# Reading a nanobody interface on a HicA toxin

A histidine, lying on a strand between lysines, is the most distinctive residue of this site. It belongs to an addiction module toxin of the HicA family from Caldithrix sp. RBG_13_44_9, and its ring can both pack against a partner and form hydrogen bonds.

The target sequence, possibly one domain of the protein: MSGRATIDLKVVRKKLRKLGFEEFKGAKHEKWKHPDGRIVMLSRGNQDVGPTLLKSICSQAIIDVHTFLKT

The starting nanobody: QVQLAETGGGLVQPGGARTLSCAASESIASLYSMGWYRQAPGKPRELVAEIDKDGSANYGDSLKGRFTISRDNAANTVNLQMNNLAPEDTALYYCNAILQRSGIYREYWGQGTQVTVSS

Predicted starting complex, target first:
């Protein structure tokens, strides 16, 4: 069953910041922007991030899931 | 690659109005969103307005309802109507677009157009 880890969205935000993304305040959707033009779009709220959403976040950040989790 | 070209900047008197336009090299209907940002000397770049694919607009907190963003699909432009301009609106105004393809978002900027509000 639950070999599928979930991650607190707050932890995801911390990892994005470590990777050089900055939150863009005031936007309709939660946007995290990197100086090289990459953008990660997040749902608002403090919900746990499951495997599907984690894969989507990593795709947007152009980073593999393993590396993202070690960040 | 999305190229953006701003027009409509210039000198304007306090209380005046001005429309900025941004032409895009791709159909604006295919972009995730487009918007306007501005940067005054010594200040960080700030959101002025953005409009997404479904036509929903979002505005920066400091604009006091004086600005309106709209799309013109026939002209393939996104326009910013600015009313009751004041000296604090003096800034370099940038067009911004976000393209989404295959789950990846990319941000593009224009070169900017100067709006100067002076006596």
């Amino acid at each position: 069953m639950s070999g599928r880890a979930t991650i607190d969205l707050k932890v995801v935000r911390k990892k994005l910041r470590k990777l050089g993304f900055e939150e863009f305040k005031g936007a309709k959707h939660e946007k995290w922007k990197h100086p090289d033009g990459r953008i990660v779009m997040l749902s608002r709220g403090n919900q746990d991030v499951g495997p599907t959403l984690l894969k989507s976040i990593c795709s947007q950040a152009i980073i593999d899931v393993h590396t993202f989790l070690k960040t | 690659q999305v190229q953006l070209a701003e027009t409509g900047g210039g000198l304007v008197q306090p209380g005046g109005a001005r429309t900025l336009s941004c032409a895009a090299s791709e159909s604006i209907a295919s972009l995730y969103s487009m918007g306007w940002y501005r940067q005054a000397p010594g200040k960080p770049r700030e959101l002025v307005a953005e409009i997404d694919k479904d036509g929903s607009a979002n505005y920066g907190d400091s604009l006091k309802g004086r600005f309106t963003i709209s799309r013109d699909n026939a002209a393939n432009t996104v326009n910013l109507q600015m009313n009751n301009l004041a000296p604090e609106d003096t800034a370099l105004y940038y067009c911004n677009a976000i393209l989404q393809r295959s789950g990846i978002y990319r941000e593009y900027w224009g070169q900017g157009t100067q709006v100067t509000v002076s006596s």

Every structure here is a model, and every gain, loss or tie is a computed estimate, not a measurement. Numbering runs sequentially along each chain and follows no antibody scheme.

That histidine is the target's His29. A loop from Lys25 to Lys28 precedes it, Lys31 and Lys33 follow, a further strand carries Ile39 and Met41, and Ser59 and Gln60 sit on a helix just before Ile62.

Each candidate carries substitutions in the nanobody and is compared with the parent, the best design so far. The starting nanobody, which has no reliable pose on the target, is the first parent.

## The CDR2 and CDR3 loops

Glu107Gln, in CDR3, ranks lower. It removes a negative charge, which could matter against a lysine-rich site, but neither model is placed firmly enough to show why it loses.

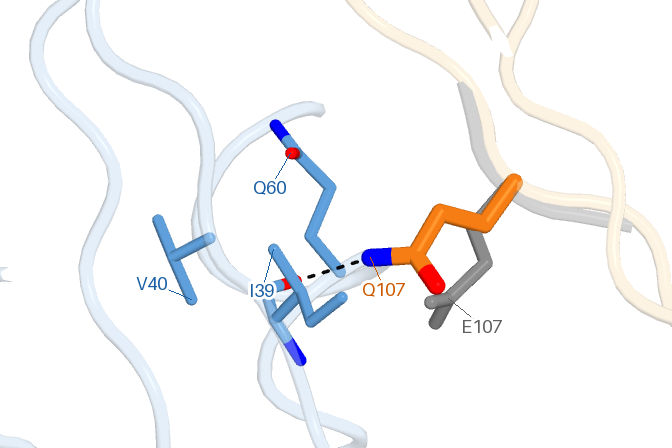
Glu107Gln near the target's Ile39, Val40 and Gln60, with the old binder laid onto the new pose, the old side chain gray, the new one orange and target residues blue. The close-ups each come from a single predicted structure, whose polar contacts are dashed; the discussion ignores those that don't recur across predictions.

Ser56Pro with Asn58Ser, both in CDR2, ranks about level with the parent. Proline restricts the backbone and serine shortens a polar side chain. The pose stays uncertain, and the pair is not kept.

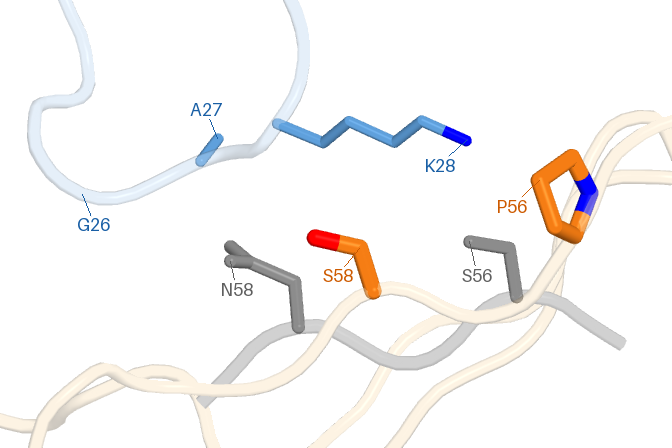
Ser56Pro and Asn58Ser beside the target's Gly26, Ala27 and Lys28.

Asp52Asn with Asn58Pro gives a predicted loss. CDR2 gives up a charge and takes on a rigid residue, but with no dependable pose and two changes at once, the cause is unclear.

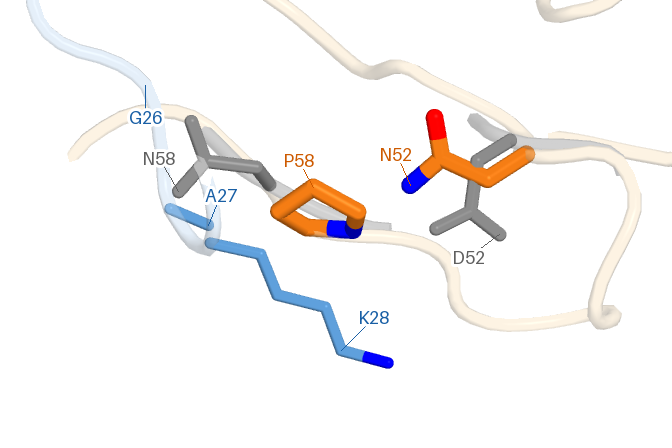
Asp52Asn and Asn58Pro beside the target's Gly26, Ala27 and Lys28.

Ser102Gly makes no appreciable difference to the ranking. Removing this CDR3 side chain should free the backbone, yet the nanobody still has no settled position.

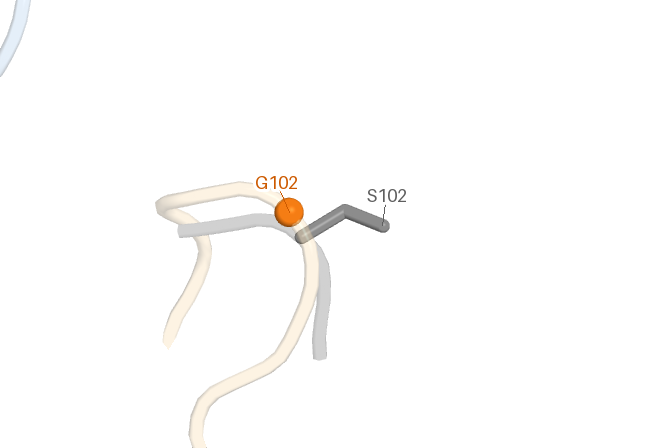
Ser102Gly, with no target residue close enough to be drawn.

Asp52Gln ranks worse. The placement remains uncertain, so no contact explains it. Both amides tried here have appeared in losing candidates, which hints that the negative charge is useful.

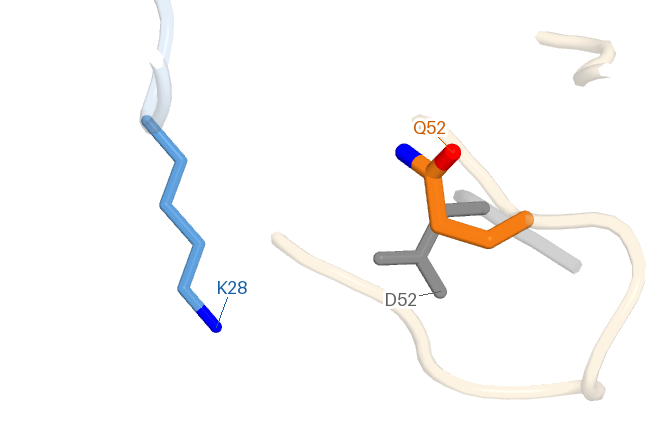
Asp52Gln near the target's Lys28.

Ile104Tyr leaves the ranking essentially unchanged. An aromatic ring replaces a branched side chain in CDR3 without producing a trustworthy pose, and the starting design remains the parent.

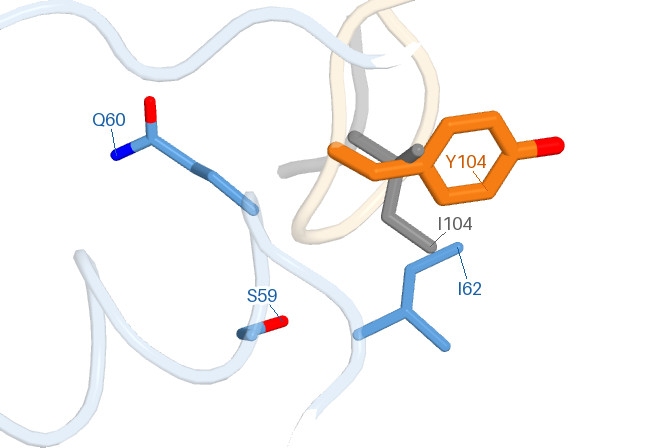
Ile104Tyr near the target's Ser59, Gln60 and Ile62.

Asn58Val ranks far higher. The nanobody now has a confident pose, with Val58 of CDR2 resting against the target's Lys25, Gly26 and Ala27. Glycine and alanine leave that loop's backbone accessible, and the stem of a lysine is hydrocarbon, so a compact nonpolar side chain plausibly fits well. Serine and proline, each tried with another substitution, brought no such gain, so valine's branched, strand-favoring shape may also matter. This candidate becomes the parent.

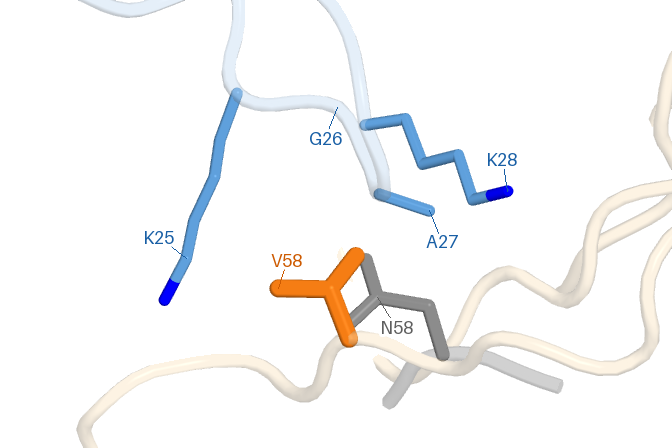
Asn58Val with the target's Lys25, Gly26, Ala27 and Lys28.

## The lysine loop and the helix

Tyr59Asp in CDR2 with Ile104Tyr in CDR3 ranks lower. The nanobody's residue 59 hydrogen-bonds to the target's Lys25 through its backbone, so aspartate keeps that bond. Ile104 only grazes the target's Ser59, Gln60 and Ile62, whereas Tyr104 leans on Gln60.

Elsewhere, the nanobody's Tyr37 shifts its hydrogen bond from the target's Lys31 to Lys33, and its Leu47 leaves the target's Lys25. Its Ile98 and Gly103 gain contacts with the target's Lys31 and Ser59, respectively. New contacts evidently do not guarantee a better rank, and neither substitution can be blamed alone.

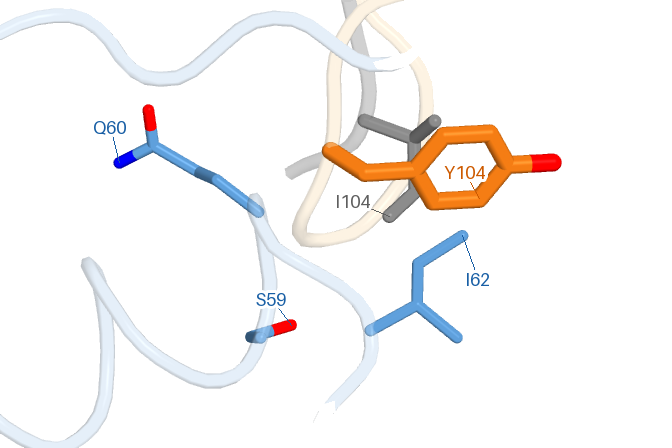
Ile104Tyr with the target's Ser59, Gln60 and Ile62.

Asp54Gln in CDR2 with Tyr105Asn in CDR3 brings a large predicted loss. Asp54 forms a salt bridge with the target's Lys28, while Gln54 holds no lasting contact. Tyr105 lies against the target's Ile39, Met41 and Gln60; Asn105 still touches Ile39 and hydrogen-bonds to its backbone and to Gln60.

The pose also shifts. Despite some new contacts, the nanobody's Tyr32, Tyr37 and Leu47 lose their holds on the target's His29, Lys31 and Lys25, respectively. The broken salt bridge is a reasonable suspect, though this pair cannot establish that.

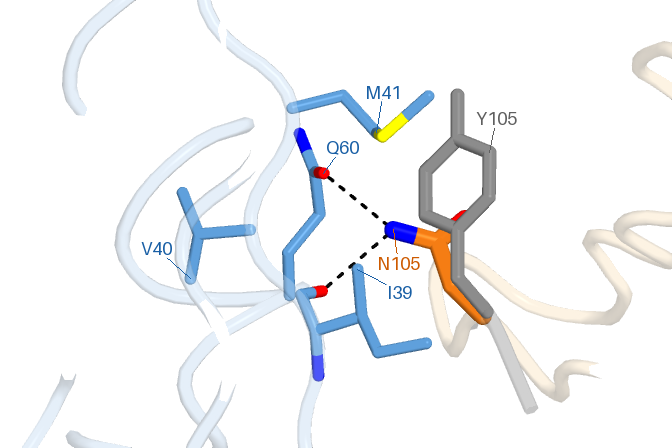
Tyr105Asn with the target's Ile39, Val40, Met41 and Gln60.

With Arg106Met, the candidate ranks far worse. Arg106 in CDR3 merely brushes the target's Ile39, yet with methionine the model no longer finds a reliable pose. So light a contact does not explain the result. The arginine may support the shape of its own loop.

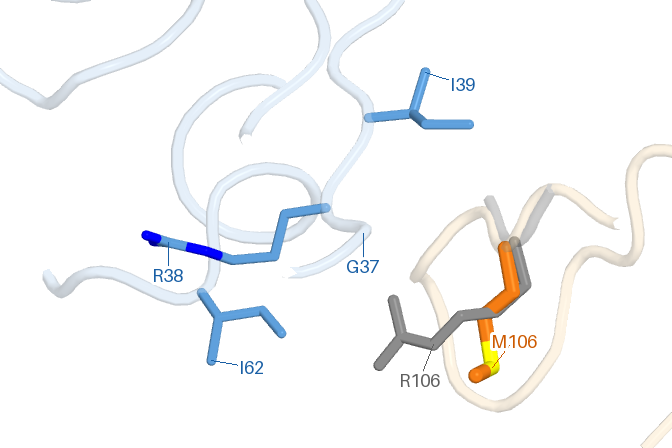
Arg106Met near the target's Gly37, Arg38, Ile39 and Ile62.

## Around the target's His29

Tyr32Phe in CDR1 with Asp52Glu in CDR2 yields a large predicted gain. Tyr32 hydrogen-bonds to the target's His29 and packs against Met41. Phe32, lacking the hydroxyl, packs against both. Asp52 hardly reaches the target's Ala27 and Lys28, but Glu52, longer by one carbon, lies along them and hydrogen-bonds to the Lys28 backbone and to His29.

The histidine thus trades a tyrosine partner for a glutamate while gaining a nonpolar neighbor. Glutamine offered similar length in an earlier parent and ranked lower, so reach and charge may be needed together. The credit belongs to the pair, and both substitutions are carried forward.

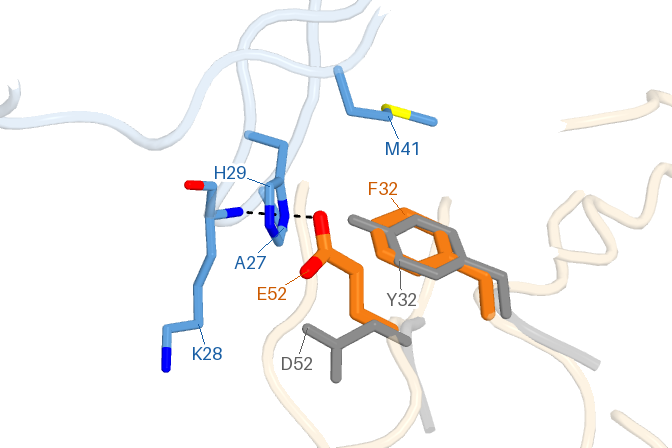
Tyr32Phe and Asp52Glu with the target's Ala27, Lys28, His29 and Met41.

## The target's strands

Ser56Thr with Tyr105Trp ranks lower. Thr56 extends serine's contact with the target's Lys28 to include Ala27. Trp105 keeps tyrosine's packing on the target's Ile39, Met41 and Gln60 and adds a hydrogen bond to Gln60. These contacts do not account for the loss, although the added bulk at either position could carry a cost.

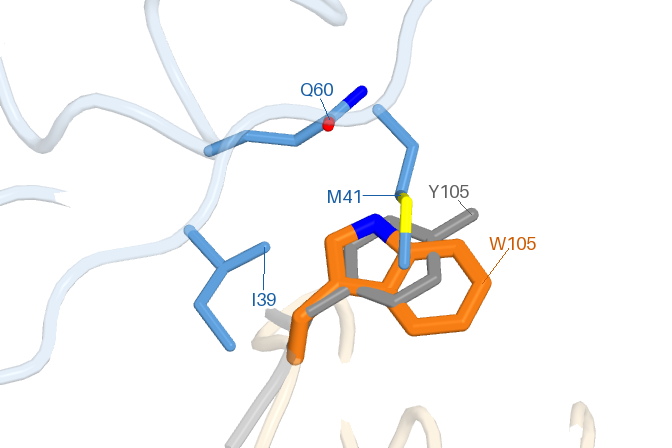
Tyr105Trp with the target's Ile39, Met41 and Gln60.

A predicted loss follows Glu50Thr, in CDR2. Glu50 lies against the target's Lys31 and forms a salt bridge with it. The shorter, neutral threonine only skims Ala27 and Lys31. The nanobody's Ile98 picks up contact with that lysine, but packing apparently cannot replace the charge pair.

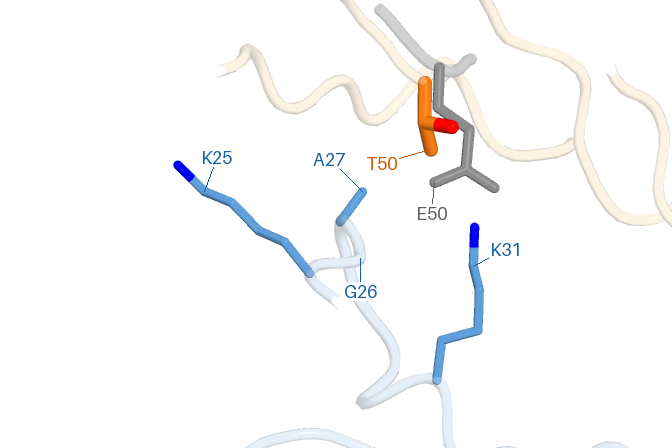
Glu50Thr with the target's Lys25, Gly26, Ala27 and Lys31.

Tyr105Asn, now on its own, ranks higher. As before, the ring's packing on the target's Ile39, Met41 and Gln60 gives way to an amide that touches Ile39 and hydrogen-bonds to its backbone and to Gln60. The backbone of the nanobody's Gly103 gains hydrogen bonds to the target's Ser59 and Gln60, and its Glu107 moves its packing from the target's Lys33 to Ile39. The nanobody's Ser56 loosens from the target's Lys28, and its Ile98 from Met41.

A small polar residue seems to let CDR3 settle against strand and helix in a way the rings do not. The earlier loss with Asn105 now points more toward Asp54Gln, although that parent was different. Asn105 joins the parent.

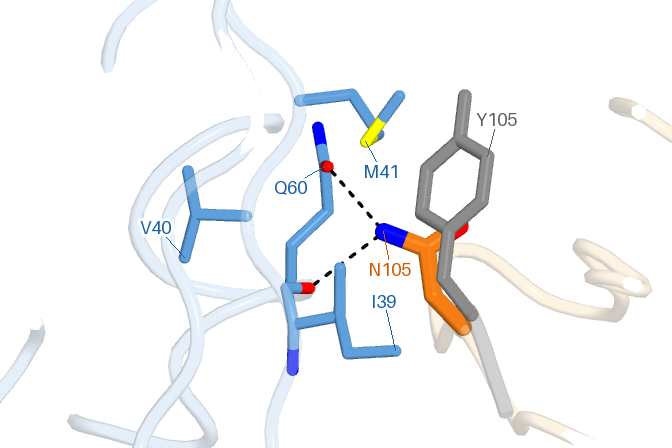
Tyr105Asn with the target's Ile39, Val40, Met41 and Gln60.

## The rim and center of the site

Ala57Thr, in CDR2, ranks much the same as the parent. Both side chains make only glancing contact with the target's Ala27, so the added hydroxyl and methyl appear to have little to engage. Alanine stays.

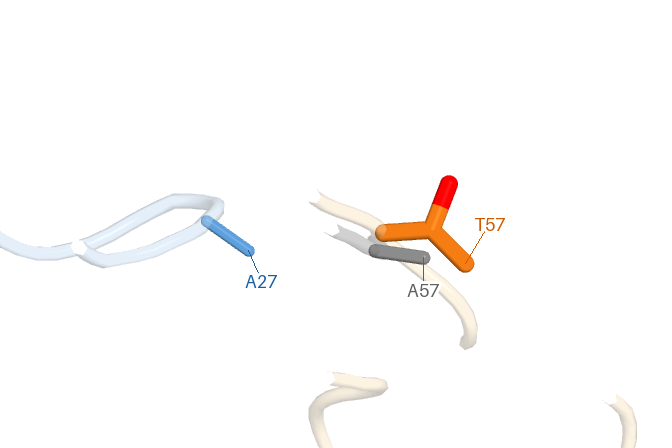
Ala57Thr beside the target's Ala27.

Ser56Asp with Ile98Ser ranks far lower. In the parent, Ser56 lightly touches the target's Ala27 and Lys28, and Ile98 of CDR3 packs against Lys31. The candidate has no dependable pose. Serine may remove needed nonpolar support, or Asp56 may repel the nanobody's nearby Glu52 and Asp54; the pair does not distinguish these possibilities.

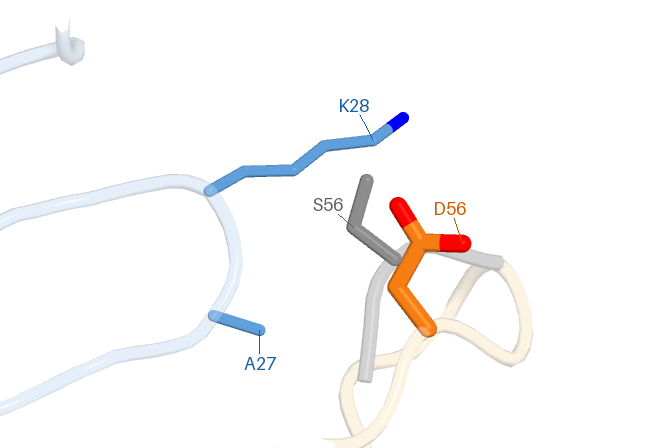
Ser56Asp beside the target's Ala27 and Lys28.

Ser56Phe gives a predicted loss. The ring packs against the target's Ala27 and Lys28, which serine scarcely reaches, so the contacts alone do not explain the outcome. No candidate with a larger residue here has improved on its parent, suggesting that filling this space offers little.

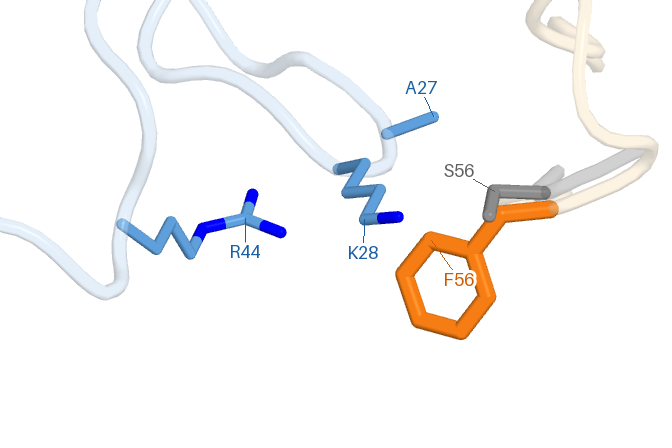
Ser56Phe with the target's Ala27, Lys28 and Arg44.

Ser102Gly, tried again on the current parent, is again neutral. Serine and glycine both barely reach the target's Ser59, consistent with a side chain that contributes little. The parent keeps serine.

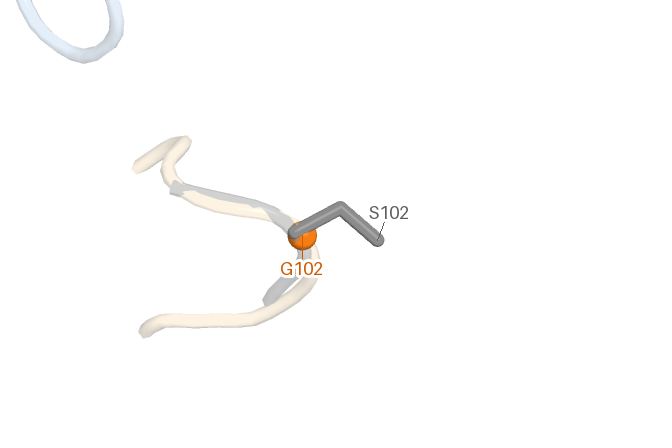
Ser102Gly, with no target residue near enough to be shown.

Glu52Met ranks far worse. Glu52 packs along the target's Ala27, Lys28 and His29, hydrogen-bonding to the backbone of the latter two and to the histidine side chain. Methionine keeps the packing on Lys28 and His29 but none of those bonds. The nanobody's Asp54 also loses its salt bridge to the target's Lys28, and its Leu47 and Val58 lose contact with Lys25. Together with the asparagine and glutamine results, this suggests that a carboxylate here anchors CDR2 on the target's loop.

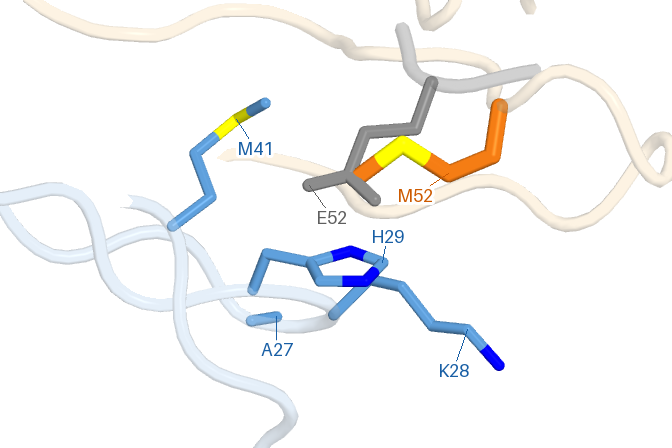
Glu52Met with the target's Ala27, Lys28, His29 and Met41.

## The whole interface

The best design carries Tyr32Phe, Asp52Glu, Asn58Val and Tyr105Asn. It ranks far higher than the starting nanobody and has a confidently predicted interface, though whether it really binds is unknown.

Its sequence: QVQLAETGGGLVQPGGARTLSCAASESIASLFSMGWYRQAPGKPRELVAEIEKDGSAVYGDSLKGRFTISRDNAANTVNLQMNNLAPEDTALYYCNAILQRSGINREYWGQGTQVTVSS

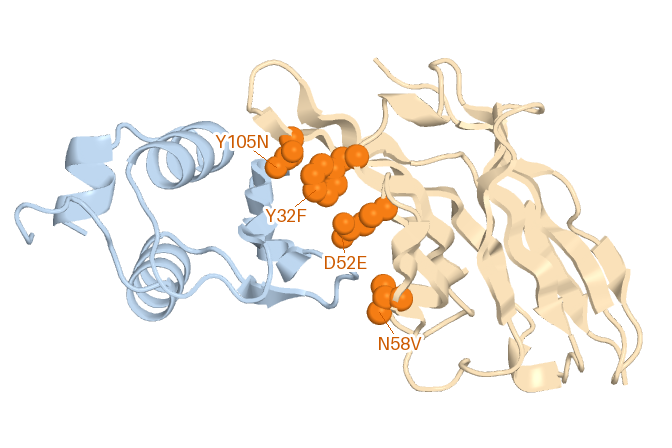
The final complex, with the target pale blue, the nanobody pale orange and side chains that differ from the start as orange spheres.

The predictions favor a binder that meets the target's lysines with acids. The nanobody's Glu50 pairs with the target's Lys31, Asp54 with Lys28, framework Asp61 with Lys25, and Glu107 with Lys33. At the target's His29, they favor a glutamate at binder position 52, long enough to hydrogen-bond to both ring and backbone, alongside Phe32 packed against the histidine and Met41.

Nonpolar contacts support these polar ones in the model. The binder's Val58 covers the target's Lys25 to Ala27, its Leu47 rests on Lys25, and its Ile98 rests on Lys31, to which its Tyr37 hydrogen-bonds. Toward the target's Ile39 and Gln60, a small amide at binder position 105 is favored over an aromatic ring, with the binder's Gly103 backbone bonded to the helix and its Ile104 against the target's Ile62.

The predictions argue against neutralizing the acids at binder positions 50, 52 and 107, and probably 54, against adding bulk at 56, and against replacing Arg106 with methionine, however light its contact. The modest changes tried at 57 and 102 make little predicted difference.